# Fitting a nanobody to a charged helical surface

A surface that mixes acids and bases poses a chemical problem: a binder must offset each charge without crowding a like one, and must replace the hydrogen bonds to water that it displaces. The largely helical site on the crAss001_48 related protein from Streptococcus equi is such a surface. All structures and binding effects here are computed, not measured in a laboratory.

Target: MMFKKRIKDGKNHAIITGGAGYKTEDNKMKPHQKRFVEEYRQLTQRLSKLDKMLKKYAQGTLGFEPDCPIRLLQEQRRVMSEYVDILEARAKFEGVDLE

Starting nanobody: QVQLQESGGGSVQAGGSLRLSCVASGSFSSIREIDWYRQAPGKQRELVAGIYSYGDTDYGDFVKGRFTISRDNAKNTVYLQMDSLKPEDTAVYYCAAALRYTGGGGYDYWGHGTQVTVSS

Predicted structure:
């Protein structure tokens, strides 16, 4: 599949006859790329907080009882972890450095 | 599927330093988190430090900046640099791994432990 649009609002250009691979300019992120990195940063921060809470619960050192069943929070953790994996994969294809 | 092996333990005088290594073999890319725990005789196992695949870290409150966790993905290894060691740091140190797709709060694999002894 050829890429469809050539020049568009200062966005990335993919100039490859049969493929999808594409690299952006060094050290310069477009607005949507900045939003993407911020989404990833916020997601990993929230996943980290959830994981830390679940660890304390398992150790018996959490200072309160969660309002919902622990299994539901574990499922939320699983879903968030999958989303992180997807964002990391997208970053590779889109040429975004996630730090 | 994943095996964890600790090394770097030993005896040191108070104020000294040790560096522990946790080498993971098998499916390293499936690991979300590698943590260090310690257990002294008669005490509960407690978190020392942890590191996530996306770079975030966690430390037990007692660490107070004395220990640093890091990783080398090329060697499938997580390190625990322990400085300013105190006799109360004497324990068996374990590494543990949690996979990307498990429910969290627990660990899927544990190492066998390495002894750290700090004499006054």
């Amino acid at each position: 599949m050829m890429f469809k649009k050539r020049i568009k609002d200062g966005k990335n250009h993919a100039i490859i006859t049969g493929g999808a691979g594409y690299k952006t300019e060094d050290n310069k992120m477009k607005p949507h790329q900045k939003r993407f990195v911020e989404e990833y940063r916020q997601l990993t921060q929230r996943l980290s907080k959830l994981d830390k809470m679940l660890k304390k619960y398992a150790q018996g050192t959490l200072g309160f009882e969660p309002d919902c069943p622990i299994r539901l929070l574990q499922e939320q953790r699983r879903v968030m972890s999958e989303y992180v994996d997807i964002l990391e994969a997208r970053a590779k294809f889109e040429g975004v450095d996630l730090e | 599927q994943v095996q964890l092996q600790e090394s770097g333990g030993g005896s040191v005088q108070a104020g000294g330093s040790l560096r522990l290594s946790c080498v993971a073999s098998g499916s390293f890319s499936s690991i979300r988190e590698i943590d260090w725990y310690r257990q002294a005789p008669g005490k509960q196992r407690e978190l020392v430090a942890g590191i996530y695949s996306y770079g975030d870290t966690d430390y037990g409150d007692f660490v107070k900046g004395r220990f640093t966790i890091s990783r080398d993905n090329a060697k499938n290894t997580v390190y625990l640099q322990m400085d300013s060691l105190k006799p109360e740091d004497t324990a068996v140190y374990y590494c543990a791994a949690a996979l990307r797709y498990t429910g969290g709060g627990g660990y899927d694999y544990w190492g066998h432990g390495t002894q750290v002894t700090v004499s006054s």

Numbering is sequential along each chain rather than by an antibody scheme. Swaps are always in the binder, and each variant is compared with the parent, the best design so far.

## CDR2 and CDR1

Problem. In CDR2, the backbone of T57 hydrogen-bonds to target K52. Is T57->I a predicted upgrade or downgrade?

Solution. Neither; a sideways move, and the parent stays. Isoleucine only grazes K52, and the lost bond apparently matters little.

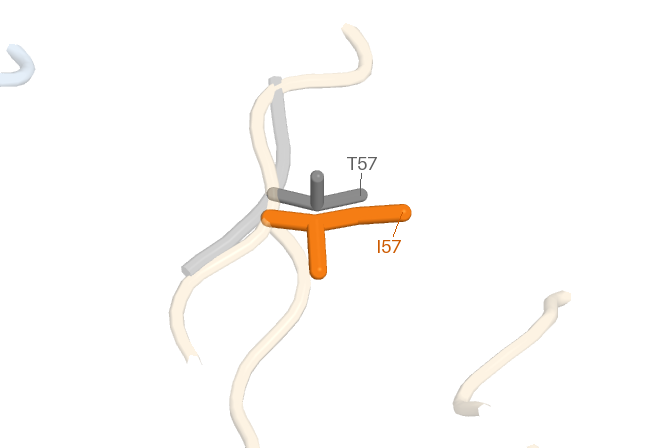
T57->I, with no target residue near enough to draw; close-ups show old side chains in gray, new ones in orange and target residues in blue. The close-ups each come from a single predicted structure, whose polar contacts are dashed; some don't hold up in repeat predictions, and the text doesn't count them.

Problem. R32 in CDR1 forms a salt bridge with target D85, hydrogen-bonds to target S81 and lies near the like charge of target R77. Assess whether R32->K is likely to gain or lose affinity.

Solution. Likely to lose affinity, so it is dropped. Lysine keeps D85 but loses S81, and the binder's R100 and T102 lose backbone bonds. In this pose, arginine's broader hydrogen-bonding head may hold the network together.

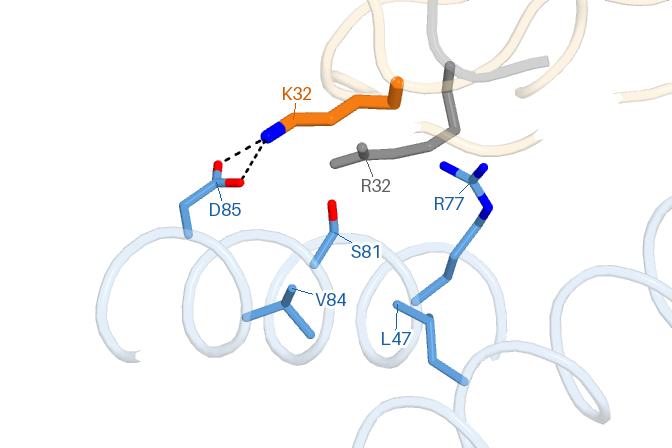
R32->K with target R77, S81 and D85.

Problem. S53 in CDR2 has no lasting target contact. Should S53->K go into affinity maturation?

Solution. Yes; predicted binding improves, and this becomes the parent. K53 forms a salt bridge with target E99 and the pose shifts. The binder's R32 trades target S81 for E88, while its Y52 gains packing on target S48 and a hydrogen bond to D51. Reaching an unused acid plausibly drives the gain.

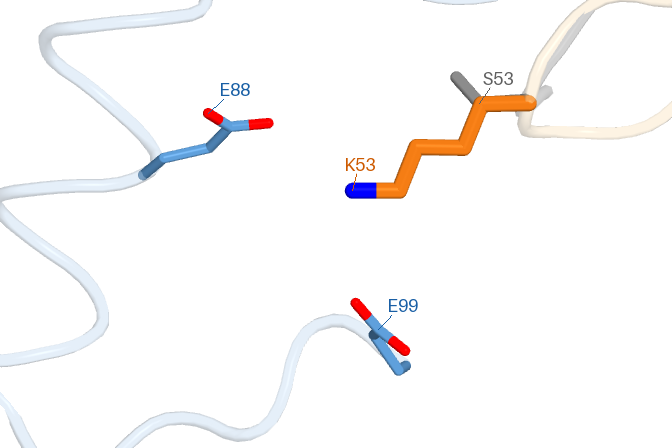
S53->K with target E88 and E99, the old binder superposed on the new pose.

Problem. Y54 in CDR2 lies against target Y40 and T44 and hydrogen-bonds to Y40. Is the binder improved by Y54->F?

Solution. It appears not; the prediction hardly changes, and tyrosine stays. Phenylalanine keeps the packing without the hydrogen bond, suggesting that the hydroxyl adds little.

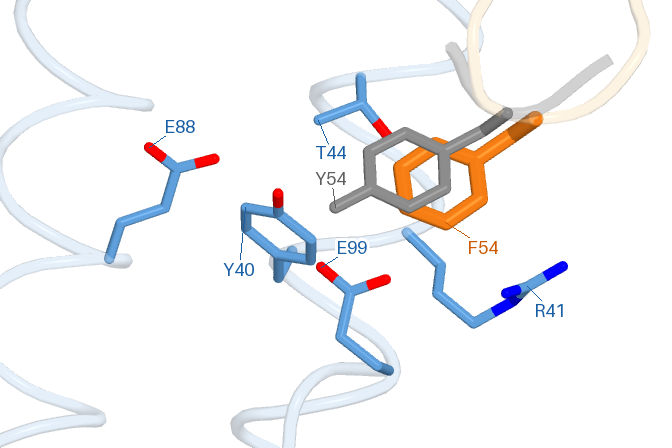
Y54->F with target Y40, T44 and E88.

## CDR3 near target D85 and D51

Problem. R100 forms a salt bridge with target D85. Is R100->K worth making?

Solution. Probably not; binding is predicted to fall, and arginine stays. Lysine keeps the bridge, and the loop even gains backbone bonds to target R77 and Q74, so the contacts do not explain the loss.

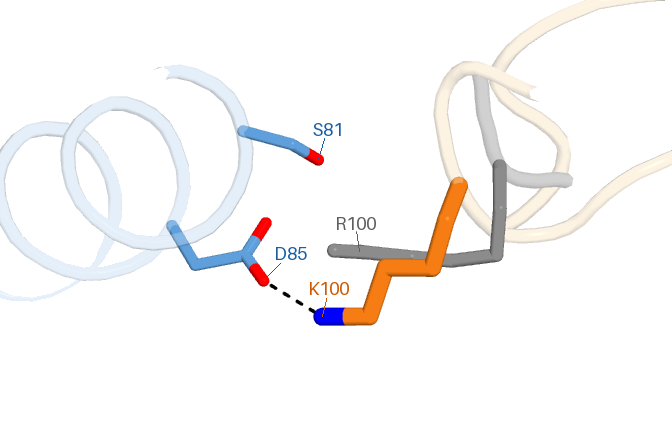
R100->K with target S81 and D85.

Problem. The backbone of G103 hydrogen-bonds to target D51. Does G103->N make a weaker binder?

Solution. Yes, far weaker by prediction, and it is discarded. No reliable bound arrangement emerges. Asparagine may crowd the loop or disfavor the shape that presents its backbone to D51.

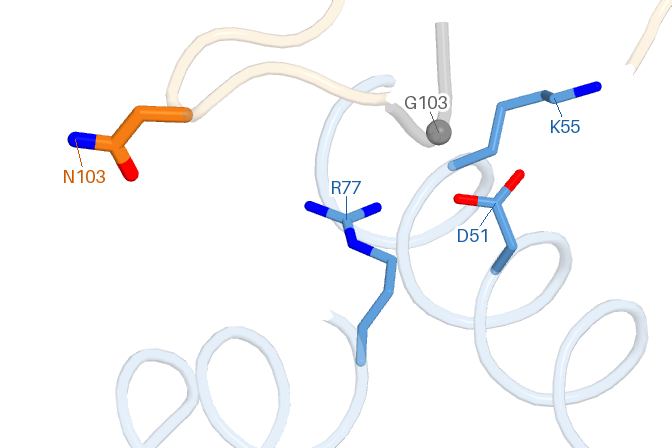
G103->N superposed on the parent's pose, with target D51, K55 and R77.

## CDR2 along the target helix

Problem. Y52 rests on target S48 and D51 and hydrogen-bonds to D51 and the K52 backbone. D56 hydrogen-bonds to target S48 and pairs with K52. Is Y52->W/D56->N an upgrade or a downgrade?

Solution. A large predicted downgrade, so the parent stays. The complex cannot be modelled with confidence. A bulkier ring without the hydroxyl, the lost negative charge, or both could be responsible.

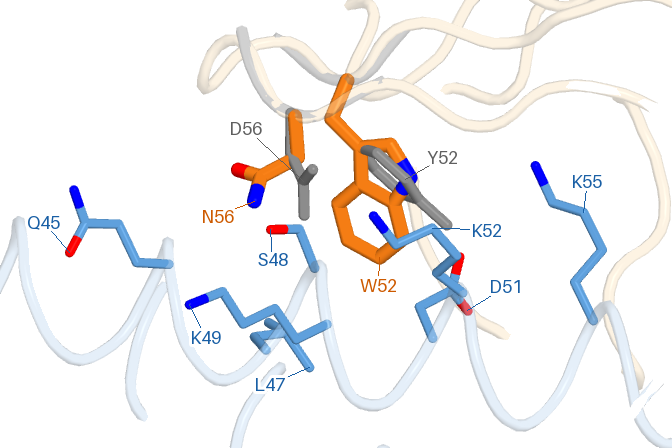
Y52->W/D56->N superposed on the parent's pose, with target S48, D51 and K52.

Problem. Y54 still lies against target Y40 and T44, hydrogen-bonding to Y40. Assess whether Y54->N is likely to gain or lose affinity.

Solution. Likely to gain a great deal, and it becomes the parent. Asparagine hydrogen-bonds to target S48 and the T44 backbone. A short amide seems to suit this polar stretch better than either aromatic ring, perhaps letting the loop settle closer.

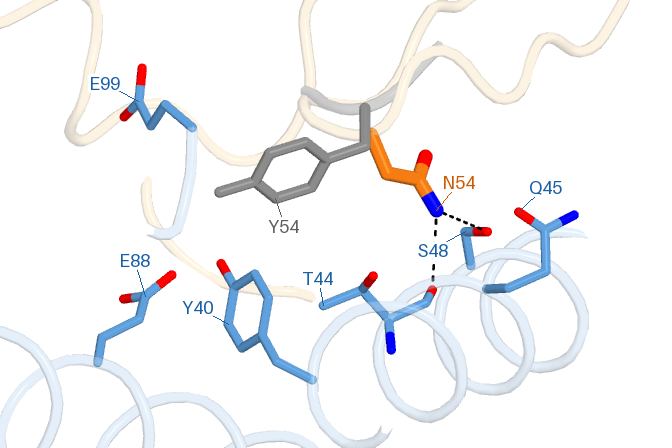
Y54->N with target Y40, T44 and S48.

Problem. N54 bonds to target S48 and the T44 backbone, while D56 bonds to and rests on S48 and pairs with target K52. Should N54->E/D56->G go into affinity maturation?

Solution. No; it is predicted to undermine binding severely. E54 keeps the S48 bond but only packs against T44, and G56 holds no contact. The binder's D58 picks up target K52, apparently without compensating. Neither swap can be blamed alone.

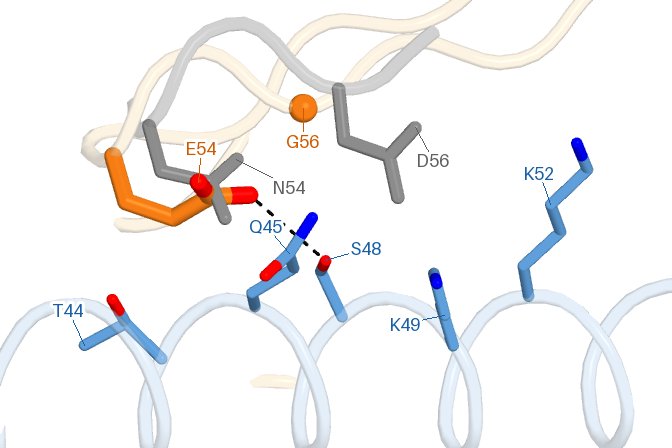
N54->E/D56->G with target T44, S48 and K52.

Problem. Y52 now covers target S48, D51 and K52, hydrogen-bonding to D51 and the K52 backbone. Is the binder improved by Y52->S?

Solution. It appears not; predicted binding worsens sharply, and tyrosine stays. Serine bonds to target S48 and K52, but the ring's packing is gone, and the binder's N54, D56 and T57 all lose contacts. The ring probably positions the whole loop.

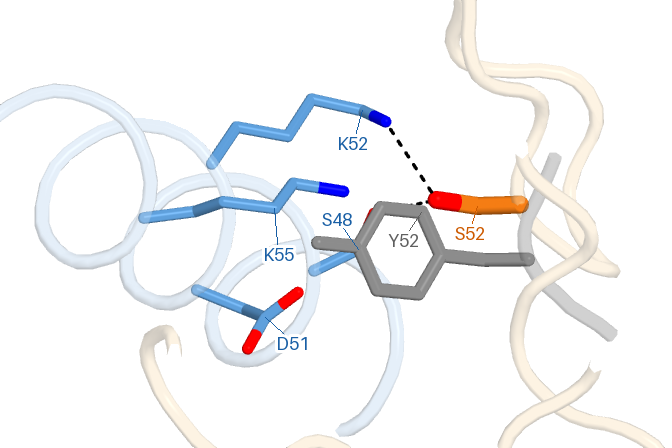
Y52->S with target S48, D51 and K52.

## Around target K55 and the acidic patch

Problem. R32 pairs with target D85 and E88, and G104 in CDR3 just brushes target K55. Is R32->K/G104->P worth making?

Solution. Probably not; binding is expected to fall, and the parent stays. K32 keeps the same partners and P104 meets target A58, but the binder's T102 loses its bond to D51, and its Y52 loses the K52 backbone. Proline's rigidity may distort CDR3, though the swaps are not separated.

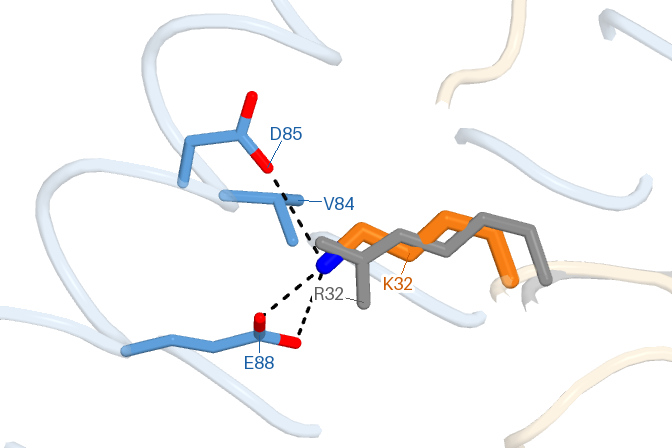
The R32->K swap with target V84, D85 and E88.

Problem. D35 in CDR1 forms a salt bridge with target K55, and the G103 backbone bonds to target D51. Does D35->Y/G103->T make a weaker binder?

Solution. No, predicted binding is about the same, and the parent stays. Y35 lies against target K55, while T103 engages target Q74, E75 and R77. These gains may offset bonds lost by the binder's Y52, N54 and T102. Position 103 can therefore take a side chain, at least in this pairing.

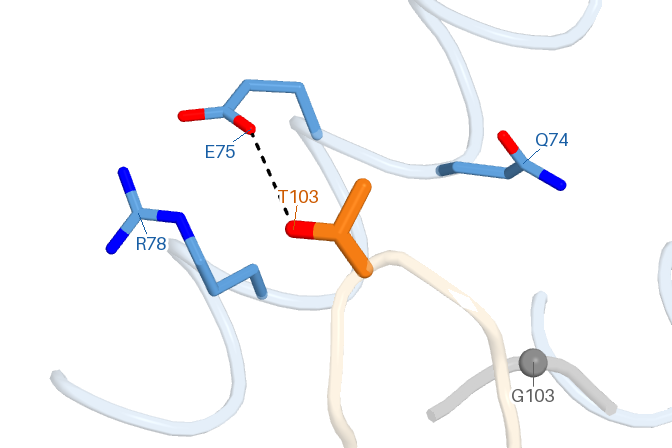
The G103->T swap with target Q74, E75 and R78, the old binder superposed on the new pose.

Problem. With D35 still paired to target K55, is D35->N an upgrade or a downgrade?

Solution. Neither, by prediction, so aspartate stays. Asparagine hydrogen-bonds to K55, suggesting that this position needs no charge.

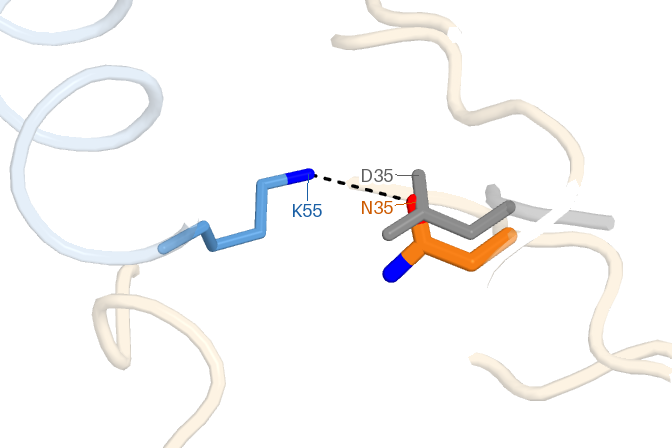
D35->N with target K55.

Problem. R32 pairs with target D85 and E88, while R100 has no lasting contact in this parent. Assess whether R32->W/R100->I is likely to gain or lose affinity.

Solution. Likely to lose heavily, and it is discarded. No dependable pose is found. Replacing both cations with hydrophobic groups probably leaves this acidic patch unpartnered, though each swap's share is unknown.

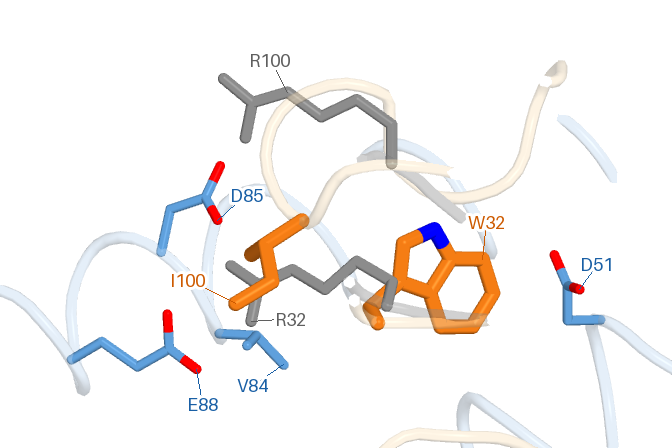
R32->W/R100->I superposed on the parent's pose, with target D51, D85 and E88.

## The loops flanking target D51

Problem. Y52 spans target S48, D51 and K52, with both packing and hydrogen bonds. Should Y52->I go into affinity maturation?

Solution. No; the predicted loss is large, and the binder finds no convincing placement. Together with the serine result, this suggests that neither a hydroxyl nor hydrophobic bulk alone can replace tyrosine.

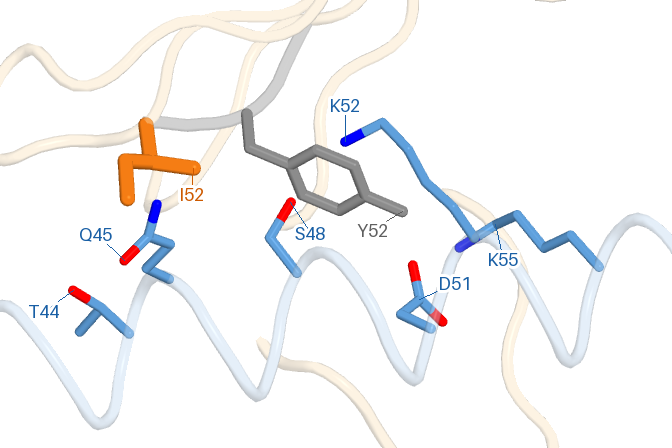
Y52->I superposed on the parent's pose, with target S48, D51 and K52.

Problem. G104 makes only glancing contact with target K55. Is the binder improved by G104->Y?

Solution. It appears not; predicted binding worsens, and glycine stays. Tyrosine merely skims target R71, Q74 and R77. Despite gains elsewhere, the binder's T102 and G103 lose their backbone bonds to target D51. As with proline, disturbed loop shape is a plausible cause.

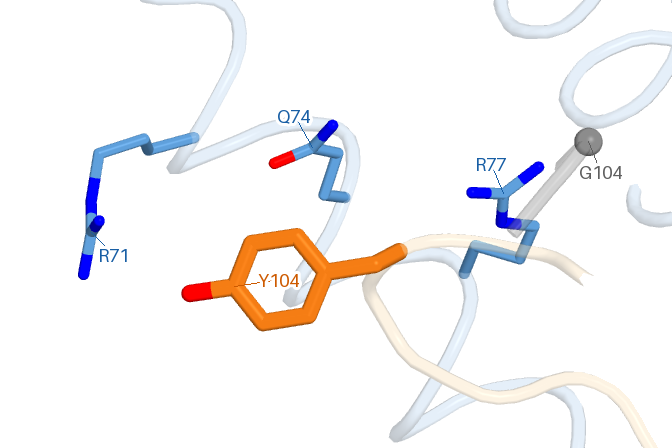
G104->Y with target R71, Q74 and R77, the old binder superposed on the new pose.

Problem. Y107 in CDR3 has no consistent target contact. Is Y107->K worth making?

Solution. Not for binding; no change is expected, and the parent stays. Lysine approaches the like charge of target K55, while the binder's G103 gains a backbone bond to Q74. These effects may cancel, or both be small.

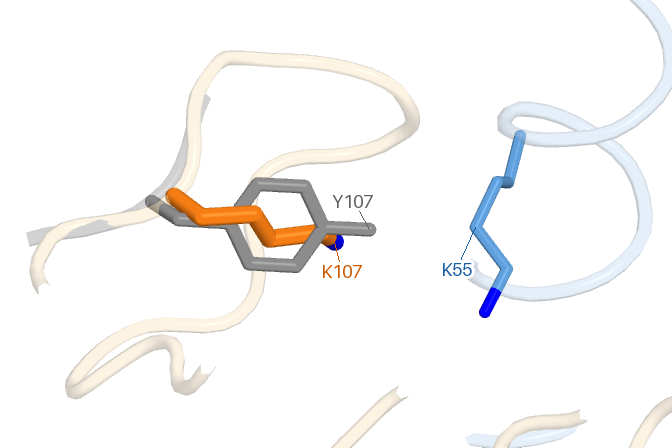
Y107->K with target K55.

Problem. R32 pairs with target D85 and E88. Its neighbor E33 pairs with target K55 but sits near the like charge of target D51. Does R32->K/E33->I make a weaker binder?

Solution. No, a stronger one by prediction, and it is carried forward. K32 keeps its acidic partners, I33 lightly touches target D51 and K55, and the binder's Y101 gains packing on target S81. Relieving repulsion with D51 may outweigh the lost bridge, but E33->I is never tested alone, and the earlier loss from R32->K comes from a different pose.

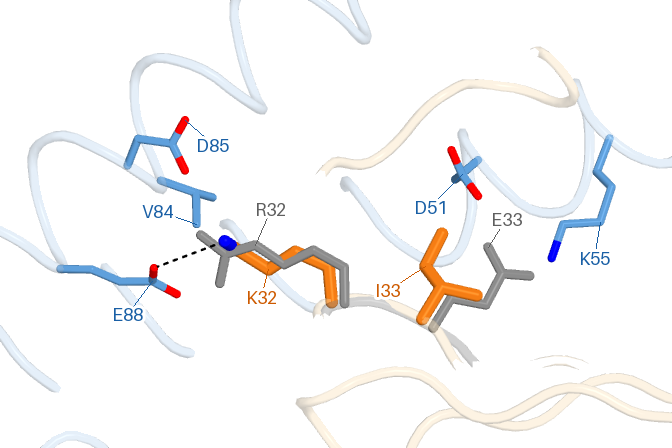
R32->K/E33->I with target D51, K55, D85 and E88.

## What the target wants

The best design carries R32->K/E33->I/S53->K/Y54->N. It is predicted to bind far better than the start, with a confidently modelled interface.

Final nanobody: QVQLQESGGGSVQAGGSLRLSCVASGSFSSIKIIDWYRQAPGKQRELVAGIYKNGDTDYGDFVKGRFTISRDNAKNTVYLQMDSLKPEDTAVYYCAAALRYTGGGGYDYWGHGTQVTVSS

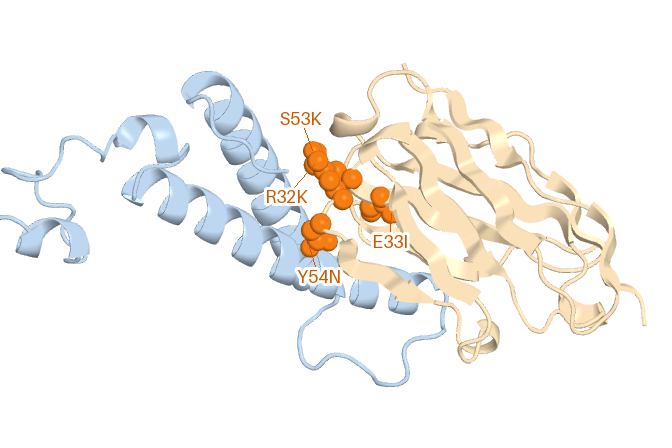
The final complex, with the target pale blue, the binder pale orange and side chains that differ from the start as orange spheres.

The predictions favor a CDR2 fitted closely to the target helix from T44 to K52. That means tyrosine at binder position 52 for packing and hydrogen bonding, and a short amide at 54 for target T44 and S48. They also favor keeping D56 opposite target K52, although it is only changed alongside other swaps.

Target D85 and E88 call for positive side chains: lysine or arginine at binder position 32, depending on context, arginine at 100, and lysine at 53, which pairs with E88 in the final model. Near target D51, the predictions favor a neutral residue at 33, tested only with K32, and glycines at 103 and 104. This CDR3 presents its backbone to D51 and lays Y101 across target L47, D51, R77 and S81.

Binder positions 35, 57 and 107 tolerate the swaps tried. The predictions argue against replacing Y52, making 32 and 100 both hydrophobic, placing asparagine at 103, or putting a bulky or rigid residue at 104.